Our starting design is a nanobody directed at Hit family protein 1 from Penicillium. Its CDR1 and CDR2 loops meet the target's helices and loops, with framework residues extending the contact. Every structure and outcome here is computed, reflecting a model's reading of the interface rather than an experiment.

Target: MPLTPGHVLVAPRRHYEMLGDMGVQAGQEMGKWLPIISRVVTKTIFGEDPDRHWNVVQNNGARAAQVVPHVHFHIIPRPQTEGVHKPGFAMFGRGQRSELDDDEGEELSRAMRAELVQEIKRIHREEGIDLSADLVDRGKL

Starting design: QVQLVESGGGLVQAGGSLRLSCAASGSLSNVIRAGWYRQAPGKQRELVAAIILKRFRIYADSVKGRFTLSRDNAKNTVYLQMNSLKPEDTAVYYCNVLIGGDYWGQGTQVTVSS

Predicted complex (target, then binder):
């Protein structure tokens, strides 16, 4: 099935089954990265377009459509598209190999990583926060 | 290095059609995003239409149903067929390709008269 372009997953390194299991420190770390990854993903997909729309979705429990028993946040770009668009499936990352050409997934990863490097530099310059040490360890993209 | 050469712009009456072409100097096989942006005077550049990862097509709401994006891989060319043109479509149209790097054409003027 076709994938939503730029759909990524963001998950904490430690295992937490549901969002409520995360402590304050883990929650703060996640809250720091969700906006950053959102900006990176949407800039990579939409480029110079200021009209960027996306979802951030996190499910807790089987009745809420949690399939894998780990906290993970879906970041889902939402273009106005006439192409095939399947909500909720992984575009990229842990499960994306079966849905994307290996070349295609690798190129998207490289583009997102390049954009992430630029965003980390911007944050350091404009917000005074140096996240460069975290970049390599996170593997976010 | 990818060079992009745009063609097909011009002056057209409202209701008319134009077809923009963007020829790339190299293969677009591994393109992440290829498409068209436009910028009218005093406005920000906006996405008009793009192909993402070979198979997803996205369009601005303002052009949906009127513009059609296509690609000819053998010619490494991206096309924008613009039908039912309106004066508000008047802008400089830019070809853009993201493939290892982010590349832009020089822009081609489209002017739609009443």
């Amino acid at each position: 099935m076709p994938l939503t372009p730029g759909h990524v997953l963001v998950a904490p390194r430690r295992h937490y089954e549901m969002l409520g299991d995360m402590g304050v420190q883990a929650g703060q770390e996640m809250g720091k990265w969700l906006p950053i990854i959102s900006r990176v993903v949407t800039k990579t997909i939409f480029g110079e377009d200021p009209d960027r729309h996306w979802n951030v979705v996190q499910n807790n429990g089987a009745r809420a459509a949690q399939v894998v028993p780990h906290v993970h946040f879906h970041i889902i770009p939402r273009p106005q598209t006439e192409g095939v668009h399947k909500p909720g499936f992984a575009m990229f990352g842990r499960g994306q190999r079966s849905e994307l050409d290996d070349d295609e997934g690798e190129e998207l990863s490289r583009a997102m990583r390049a954009e992430l490097v630029q965003e980390i530099k911007r944050i350091h310059r404009e917000e005074g926060i140096d996240l460069s040490a975290d970049l390599v360890d996170r593997g976010k993209l | 290095q990818v060079q992009l050469v745009e063609s097909g712009g011009g002056l057209v009456q409202a209701g008319g059609s134009l077809r923009l072409s963007c020829a790339a100097s190299g293969s677009l096989s591994n393109v992440i995003r290829a498409g068209w942006y436009r910028q009218a005077p005093g406005k920000q550049r906006e996405l008009v239409a793009a192909i993402i990862l070979k198979r997803f097509r996205i369009y601005a709401d303002s052009v949906k149903g009127r513009f059609t994006l296509s690609r000819d891989n053998a010619k490494n060319t991206v096309y924008l067929q613009m039908n039912s043109l309106k004066p508000e479509d008047t802008a400089v149209y830019y070809c853009n390709v993201l493939i290892g790097g982010d590349y832009w054409g020089q822009g081609t003027q489209v002017t739609v008269s009443s």

Numbering runs sequentially along each chain, not by an antibody scheme. Each design is compared with the parent sequence, the best so far.

We begin in CDR2 with Ile58Met and Tyr59Phe. Ile58 rests against the target's Phe46 and Pro79, while Tyr59 touches Glu82 and shares a backbone hydrogen bond with Gln80. Compared with the parent sequence, this binder shows a predicted gain in affinity. Phe59 keeps those contacts, and Met58 also reaches the target's Ile45. Flexible methionine may fit this hydrophobic patch better, though we cannot separate the substitutions. Both carry forward.

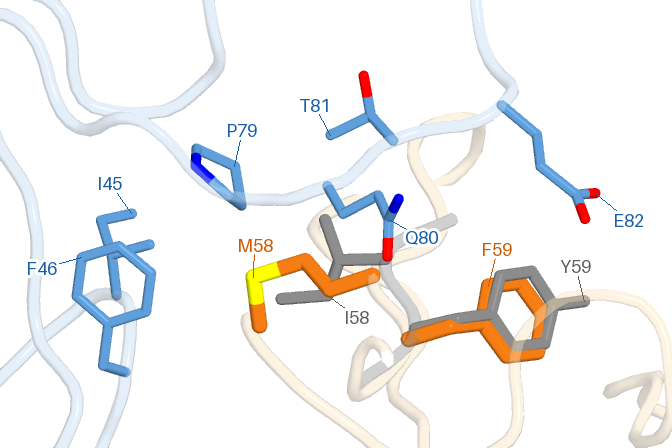
Ile58Met and Tyr59Phe near the target's Ile45, Phe46, Pro79 and Gln80, with old side chains gray, new ones orange and target residues blue. These views use one predicted model apiece and draw its polar contacts as dashes; the text follows the consensus of the predictions, so the two can differ.

Next come Arg33Phe in CDR1 and Phe56Tyr in CDR2. Arg33 hydrogen-bonds to the target's Thr44 backbone, and Phe56 touches Pro5 and Val84. Introducing the pair is predicted to lower binding sharply. No reliable placement emerges. Phenylalanine's side chain cannot make arginine's hydrogen bond, but either substitution could be responsible.

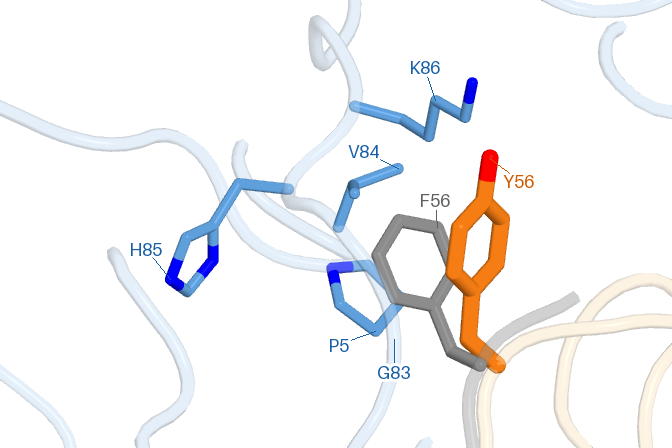
Phe56Tyr laid onto the parent's pose, near the target's Pro5 and Val84.

Ile32Phe changes a CDR1 residue lying against the target's helical Glu107 and Leu108. The mutant should bind about as the parent does. The ring also reaches the target's Thr44, Ile45 and Ala111, but the binder's Asp102 now approaches the target's Glu48, and repulsion may offset the extra contact. We keep Ile32.

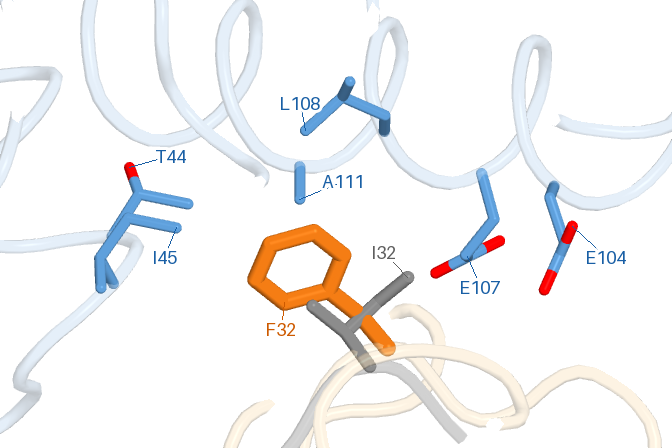
Ile32Phe among the target's Thr44, Ile45, Glu107, Leu108 and Ala111.

Now take Arg33Tyr alone, replacing the side chain that bonds to the target's Thr44 backbone. Predicted engagement wanes drastically, and the binder's position becomes uncertain. Tyrosine can donate a hydrogen bond, but probably lacks the geometry arginine brings.

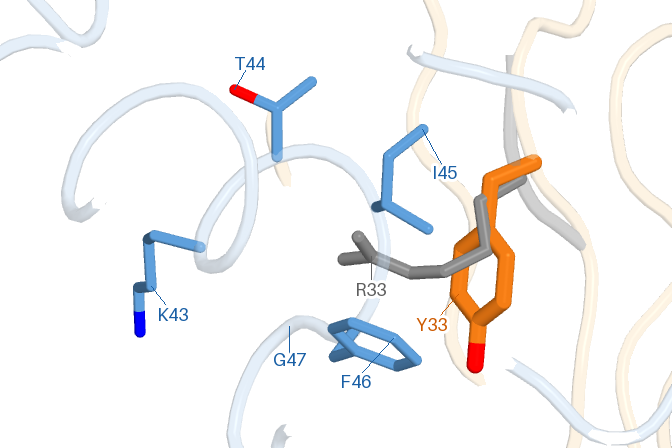
Arg33Tyr laid onto the parent's pose, near the target's Lys43 and Thr44.

With Ile32Val, we shorten the side chain touching the target's Glu107 and Leu108. Here, predicted binding improves. Val32 meets Glu107 and Ala111, while the binder's Leu53 picks up Leu108. The smaller residue may let both loops settle against the helix. This becomes the parent sequence.

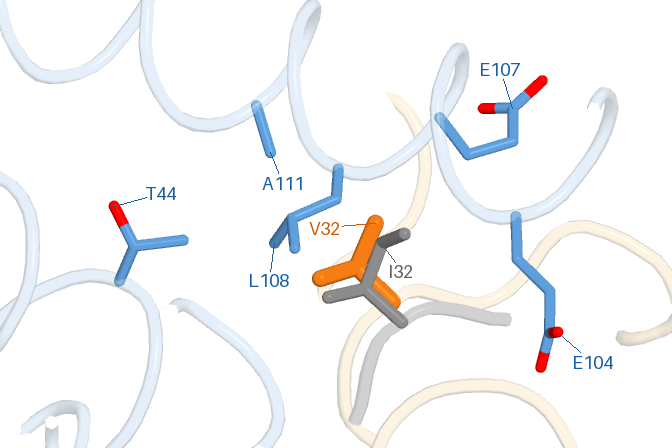
Ile32Val beside the target's Glu107, Leu108 and Ala111.

In CDR3, Leu98Val alters a residue that only grazes the target's Thr44 and Ala111. Against the parent, this design shows a large predicted loss of affinity, with no dependable docking arrangement. Such light contacts don't explain it; leucine may support the loop's shape.

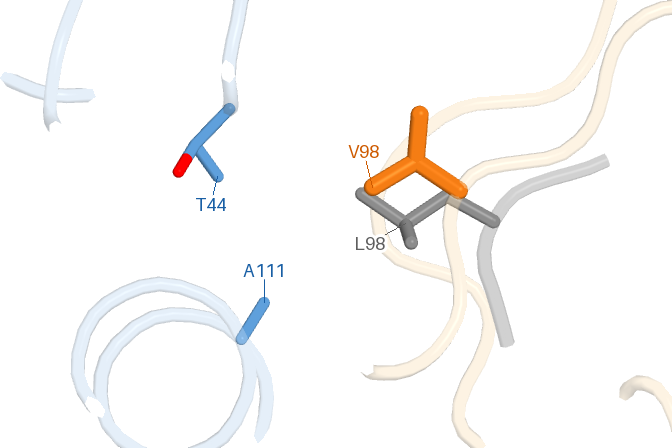
Leu98Val near the target's Thr44 and Ala111.

Our next design combines Leu53Phe and Phe59His in CDR2. Leu53 touches the target's Glu104 and Leu108, and Phe59 bonds backbone to backbone with Gln80. Introducing both should leave binding about intact. Phe53 adds the target's Leu100, and His59 keeps the bond while touching Thr81 and Glu82. However, the binder's Lys54 lets go of Glu104, and Val32 of Ala111. These changes plausibly cancel, and the parent stays.

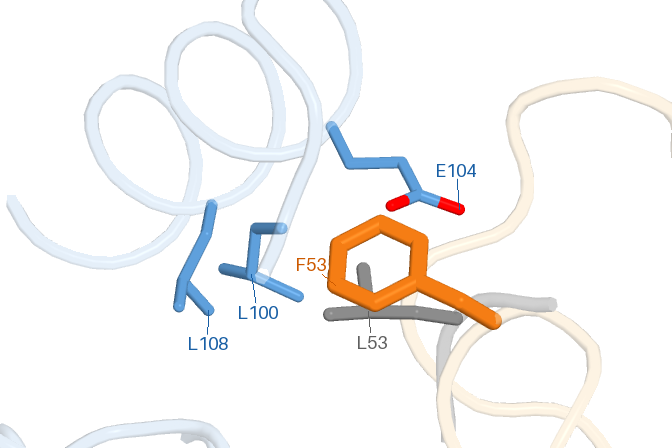
Leu53Phe beside the target's Leu100, Glu104 and Leu108.

Consider Arg33Ile with Phe56Trp. In this parent, Arg33 bonds to the target's backbone at Lys43 and Thr44, and Phe56 touches Pro5. The mutant should bind less avidly. It docks differently, with Ile33 against the target's Val117 and Ile120, and Trp56 against Arg113 and Arg138. Losing arginine's anchor could explain the move, although the larger ring may contribute.

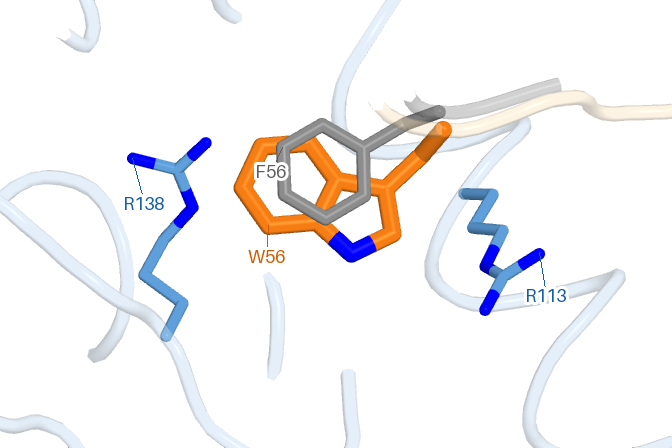
Phe56Trp with the old binder laid onto the new pose, near the target's Arg113 and Arg138.

Val32Trp puts the largest side chain where valine meets the target's Glu107 and Ala111. Modelled engagement falls steeply, and no convincing complex forms. A site that accommodates phenylalanine apparently has too little room for tryptophan.

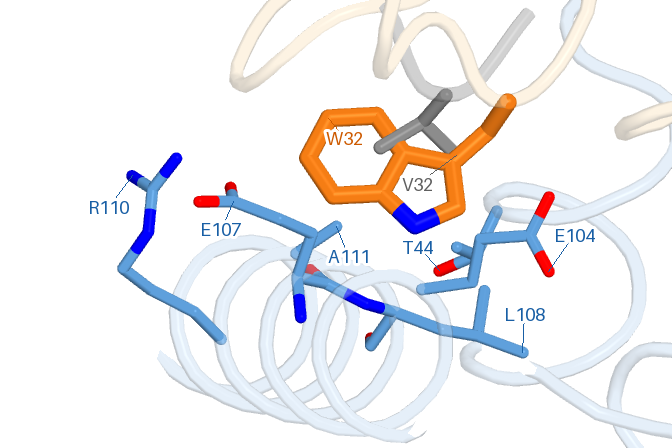
Val32Trp beside the target's Glu107, Leu108 and Ala111.

We turn to Arg57Trp in CDR2 with Leu98Ile. Arg57 brushes the target's Gln80, Thr81 and Glu82, as Leu98 does Thr44 and Ala111. Predicted binding suffers badly, and the placement is unreliable. Isoleucine, like valine, branches close to the backbone and may suit position 98 poorly, but tryptophan's share is unknown.

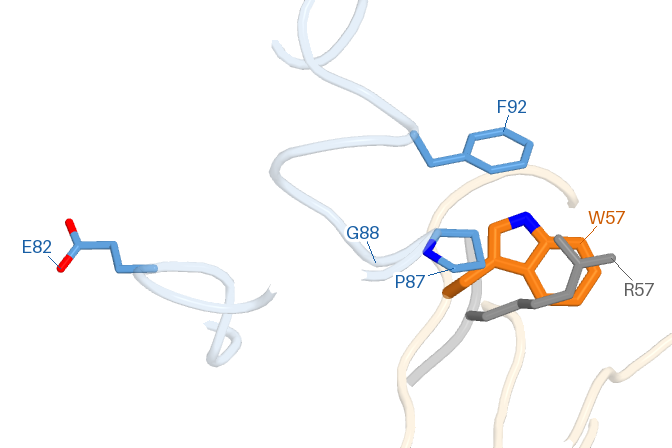
Arg57Trp near the target's Glu82, Pro87 and Phe92.

Next are Asn30Asp in CDR1 and Arg55Tyr in CDR2. Asn30 touches the target's Glu107, and Arg55 forms a salt bridge with Glu104. Relative to the parent, predicted affinity is essentially unchanged. Asp30 sets a negative charge beside Glu107, and the binder's Lys54 loses Glu104. Perhaps in compensation, Tyr55 finds the target's Phe92 and the binder's Tyr37 reaches Gly47. Neither substitution is kept.

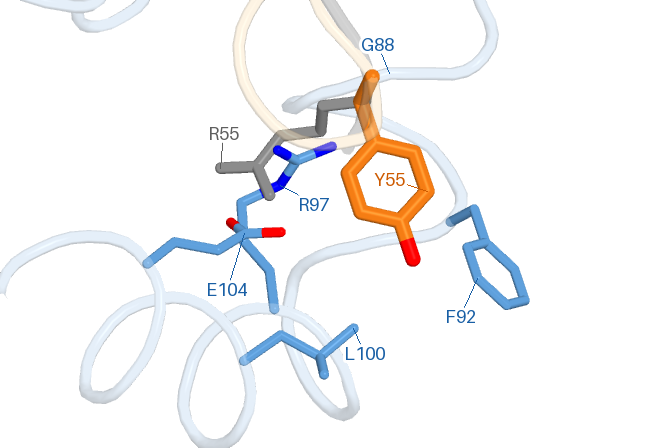
Arg55Tyr with the old binder laid onto the new pose, near the target's Phe92, Arg97 and Glu104.

Leu98Phe enlarges the residue skimming the target's Thr44 and Ala111. Introducing it is expected to lower binding. Phe98 rests on Ala111, and the binder's Arg45 gains a salt bridge to the target's Glu48. But the binder's Val32 loses Glu107, and its Asp61 nears the target's Asp51. The ring may nudge the nanobody out of place.

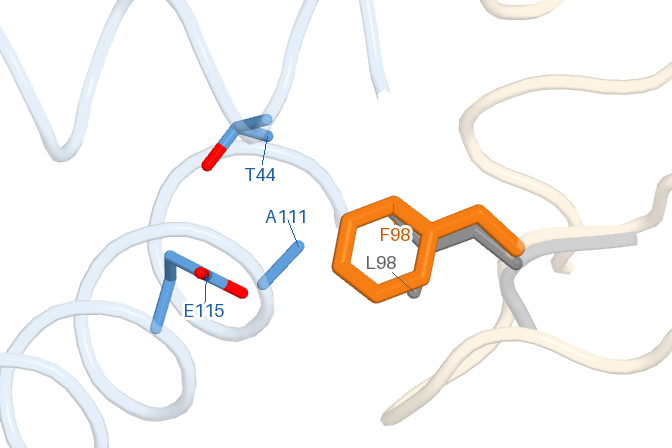
Leu98Phe near the target's Thr44, Ala111 and Glu115.

Now we pair Arg33Lys with Leu53Gly. Arg33 holds the target's backbone at Lys43 and Thr44, while Leu53 touches Glu104 and Leu108. This mutant should bind far less avidly, and it has no trustworthy placement. Lysine keeps the charge without arginine's branched hydrogen-bonding group, and glycine removes a side chain altogether. This design alone cannot tell us which matters.

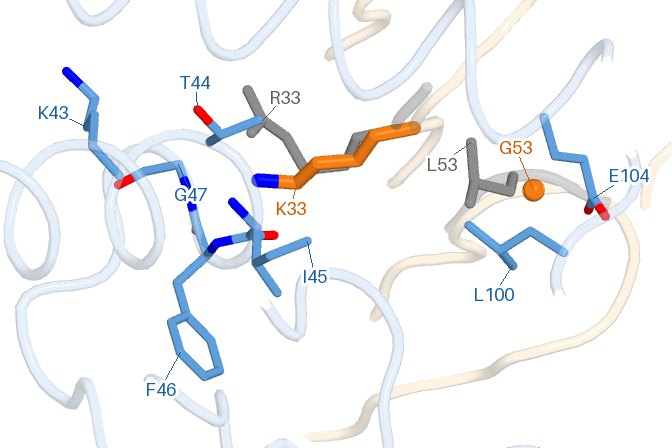
Arg33Lys and Leu53Gly laid onto the parent's pose, near the target's Lys43, Thr44, Leu100 and Glu104.

What about Leu53Gly alone, removing the side chain against the target's Glu104 and Leu108? Predicted engagement intensifies. Gly53 only brushes Leu100 and Glu104, but the binder's Phe56 now reaches the target's Glu99, while its Asp61 edges toward Asp51. Since phenylalanine was tolerated here alongside His59, backbone freedom seems a likelier explanation than relief of crowding. Gly53 joins the parent sequence, and lysine becomes the probable cause of the previous loss.

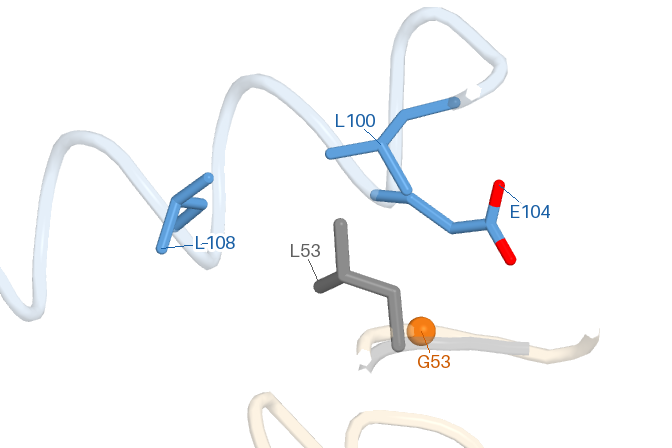
Leu53Gly beside the target's Leu100, Glu104 and Leu108.

Met58Trp changes the residue nestled against the target's Ile45, Phe46 and Pro79. In this case, computed binding suffers severely, and the docking is left unresolved. A rigid double ring probably cannot fit where a slender chain does.

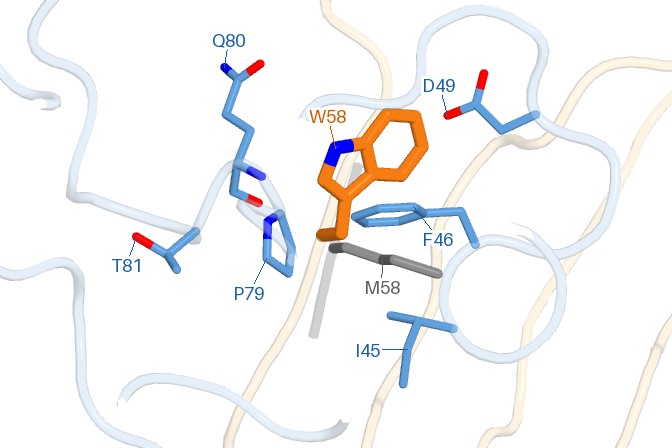
Met58Trp among the target's Ile45, Phe46 and Pro79.

Arg55Ala removes a positive charge that, in this parent, lies near the target's Arg97. By comparison with the parent, the design shows no real change in predicted affinity. Ala55 just grazes the target's Glu104. Arginine's partners vary between models, suggesting it contributes little. The parent stays.

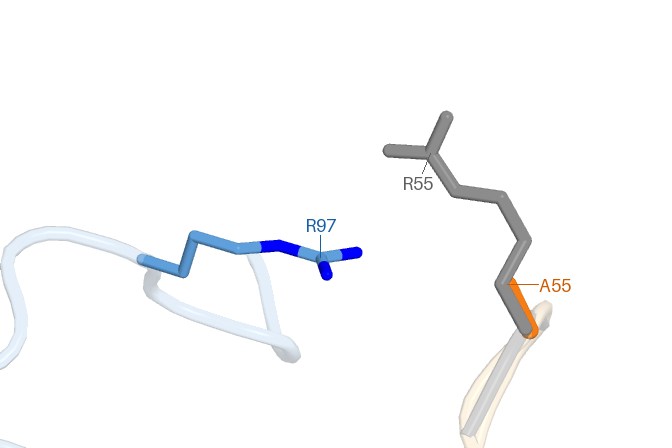
Arg55Ala near the target's Arg97.

Phe56Thr replaces a ring touching the target's Pro5, Pro79, Thr81 and Glu99. Introducing it is predicted to lower binding. Thr56 retains only Pro5, and the binder's Asp61 loses its hydrogen bond to the target's Gln80, though it also moves away from Asp51. Threonine seems too small to span this surface.

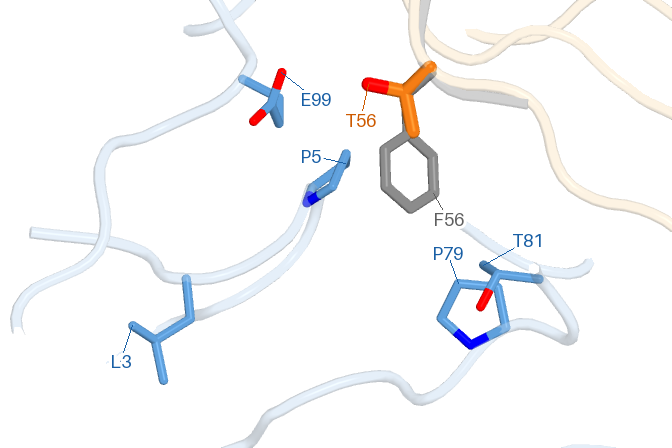
Phe56Thr near the target's Pro5, Pro79, Thr81 and Glu99.

The best design overall therefore carries Ile32Val, Leu53Gly, Ile58Met and Tyr59Phe. It is predicted to bind far better than the start, with a confidently modelled interface.

Final design: QVQLVESGGGLVQAGGSLRLSCAASGSLSNVVRAGWYRQAPGKQRELVAAIIGKRFRMFADSVKGRFTLSRDNAKNTVYLQMNSLKPEDTAVYYCNVLIGGDYWGQGTQVTVSS

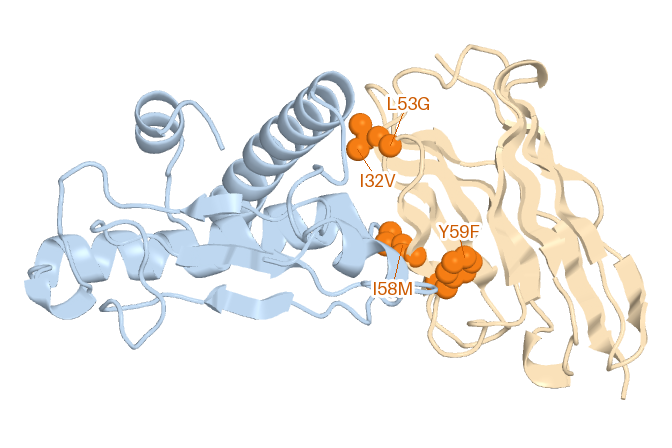
The final complex, with the target pale blue, the binder pale orange and side chains that differ from the start as orange spheres.

So what does this target want? The predictions favor arginine at binder position 33, bonding to the target's Thr44 backbone; every design replacing it fares worse. They favor compact hydrophobic valine at 32 against the Glu107 helix, glycine at 53, and phenylalanine at 56 across the target's Pro5 and Pro79. Flexible methionine at 58 suits the Ile45 and Phe46 patch, though it arrived together with Phe59, whose backbone bond to Gln80 survives different side chains. Leucine is preferred at 98 despite its slight contact.

The binder's Lys54, salt-bridged to the target's Asp101, and its Tyr37, bonded to the Phe46 backbone, also support the modelled interface, but neither was varied. Position 55 looks permissive. The predictions argue against tryptophan at 32 or 58, threonine at 56, and valine or phenylalanine at 98, and against assuming that more contact means a better design.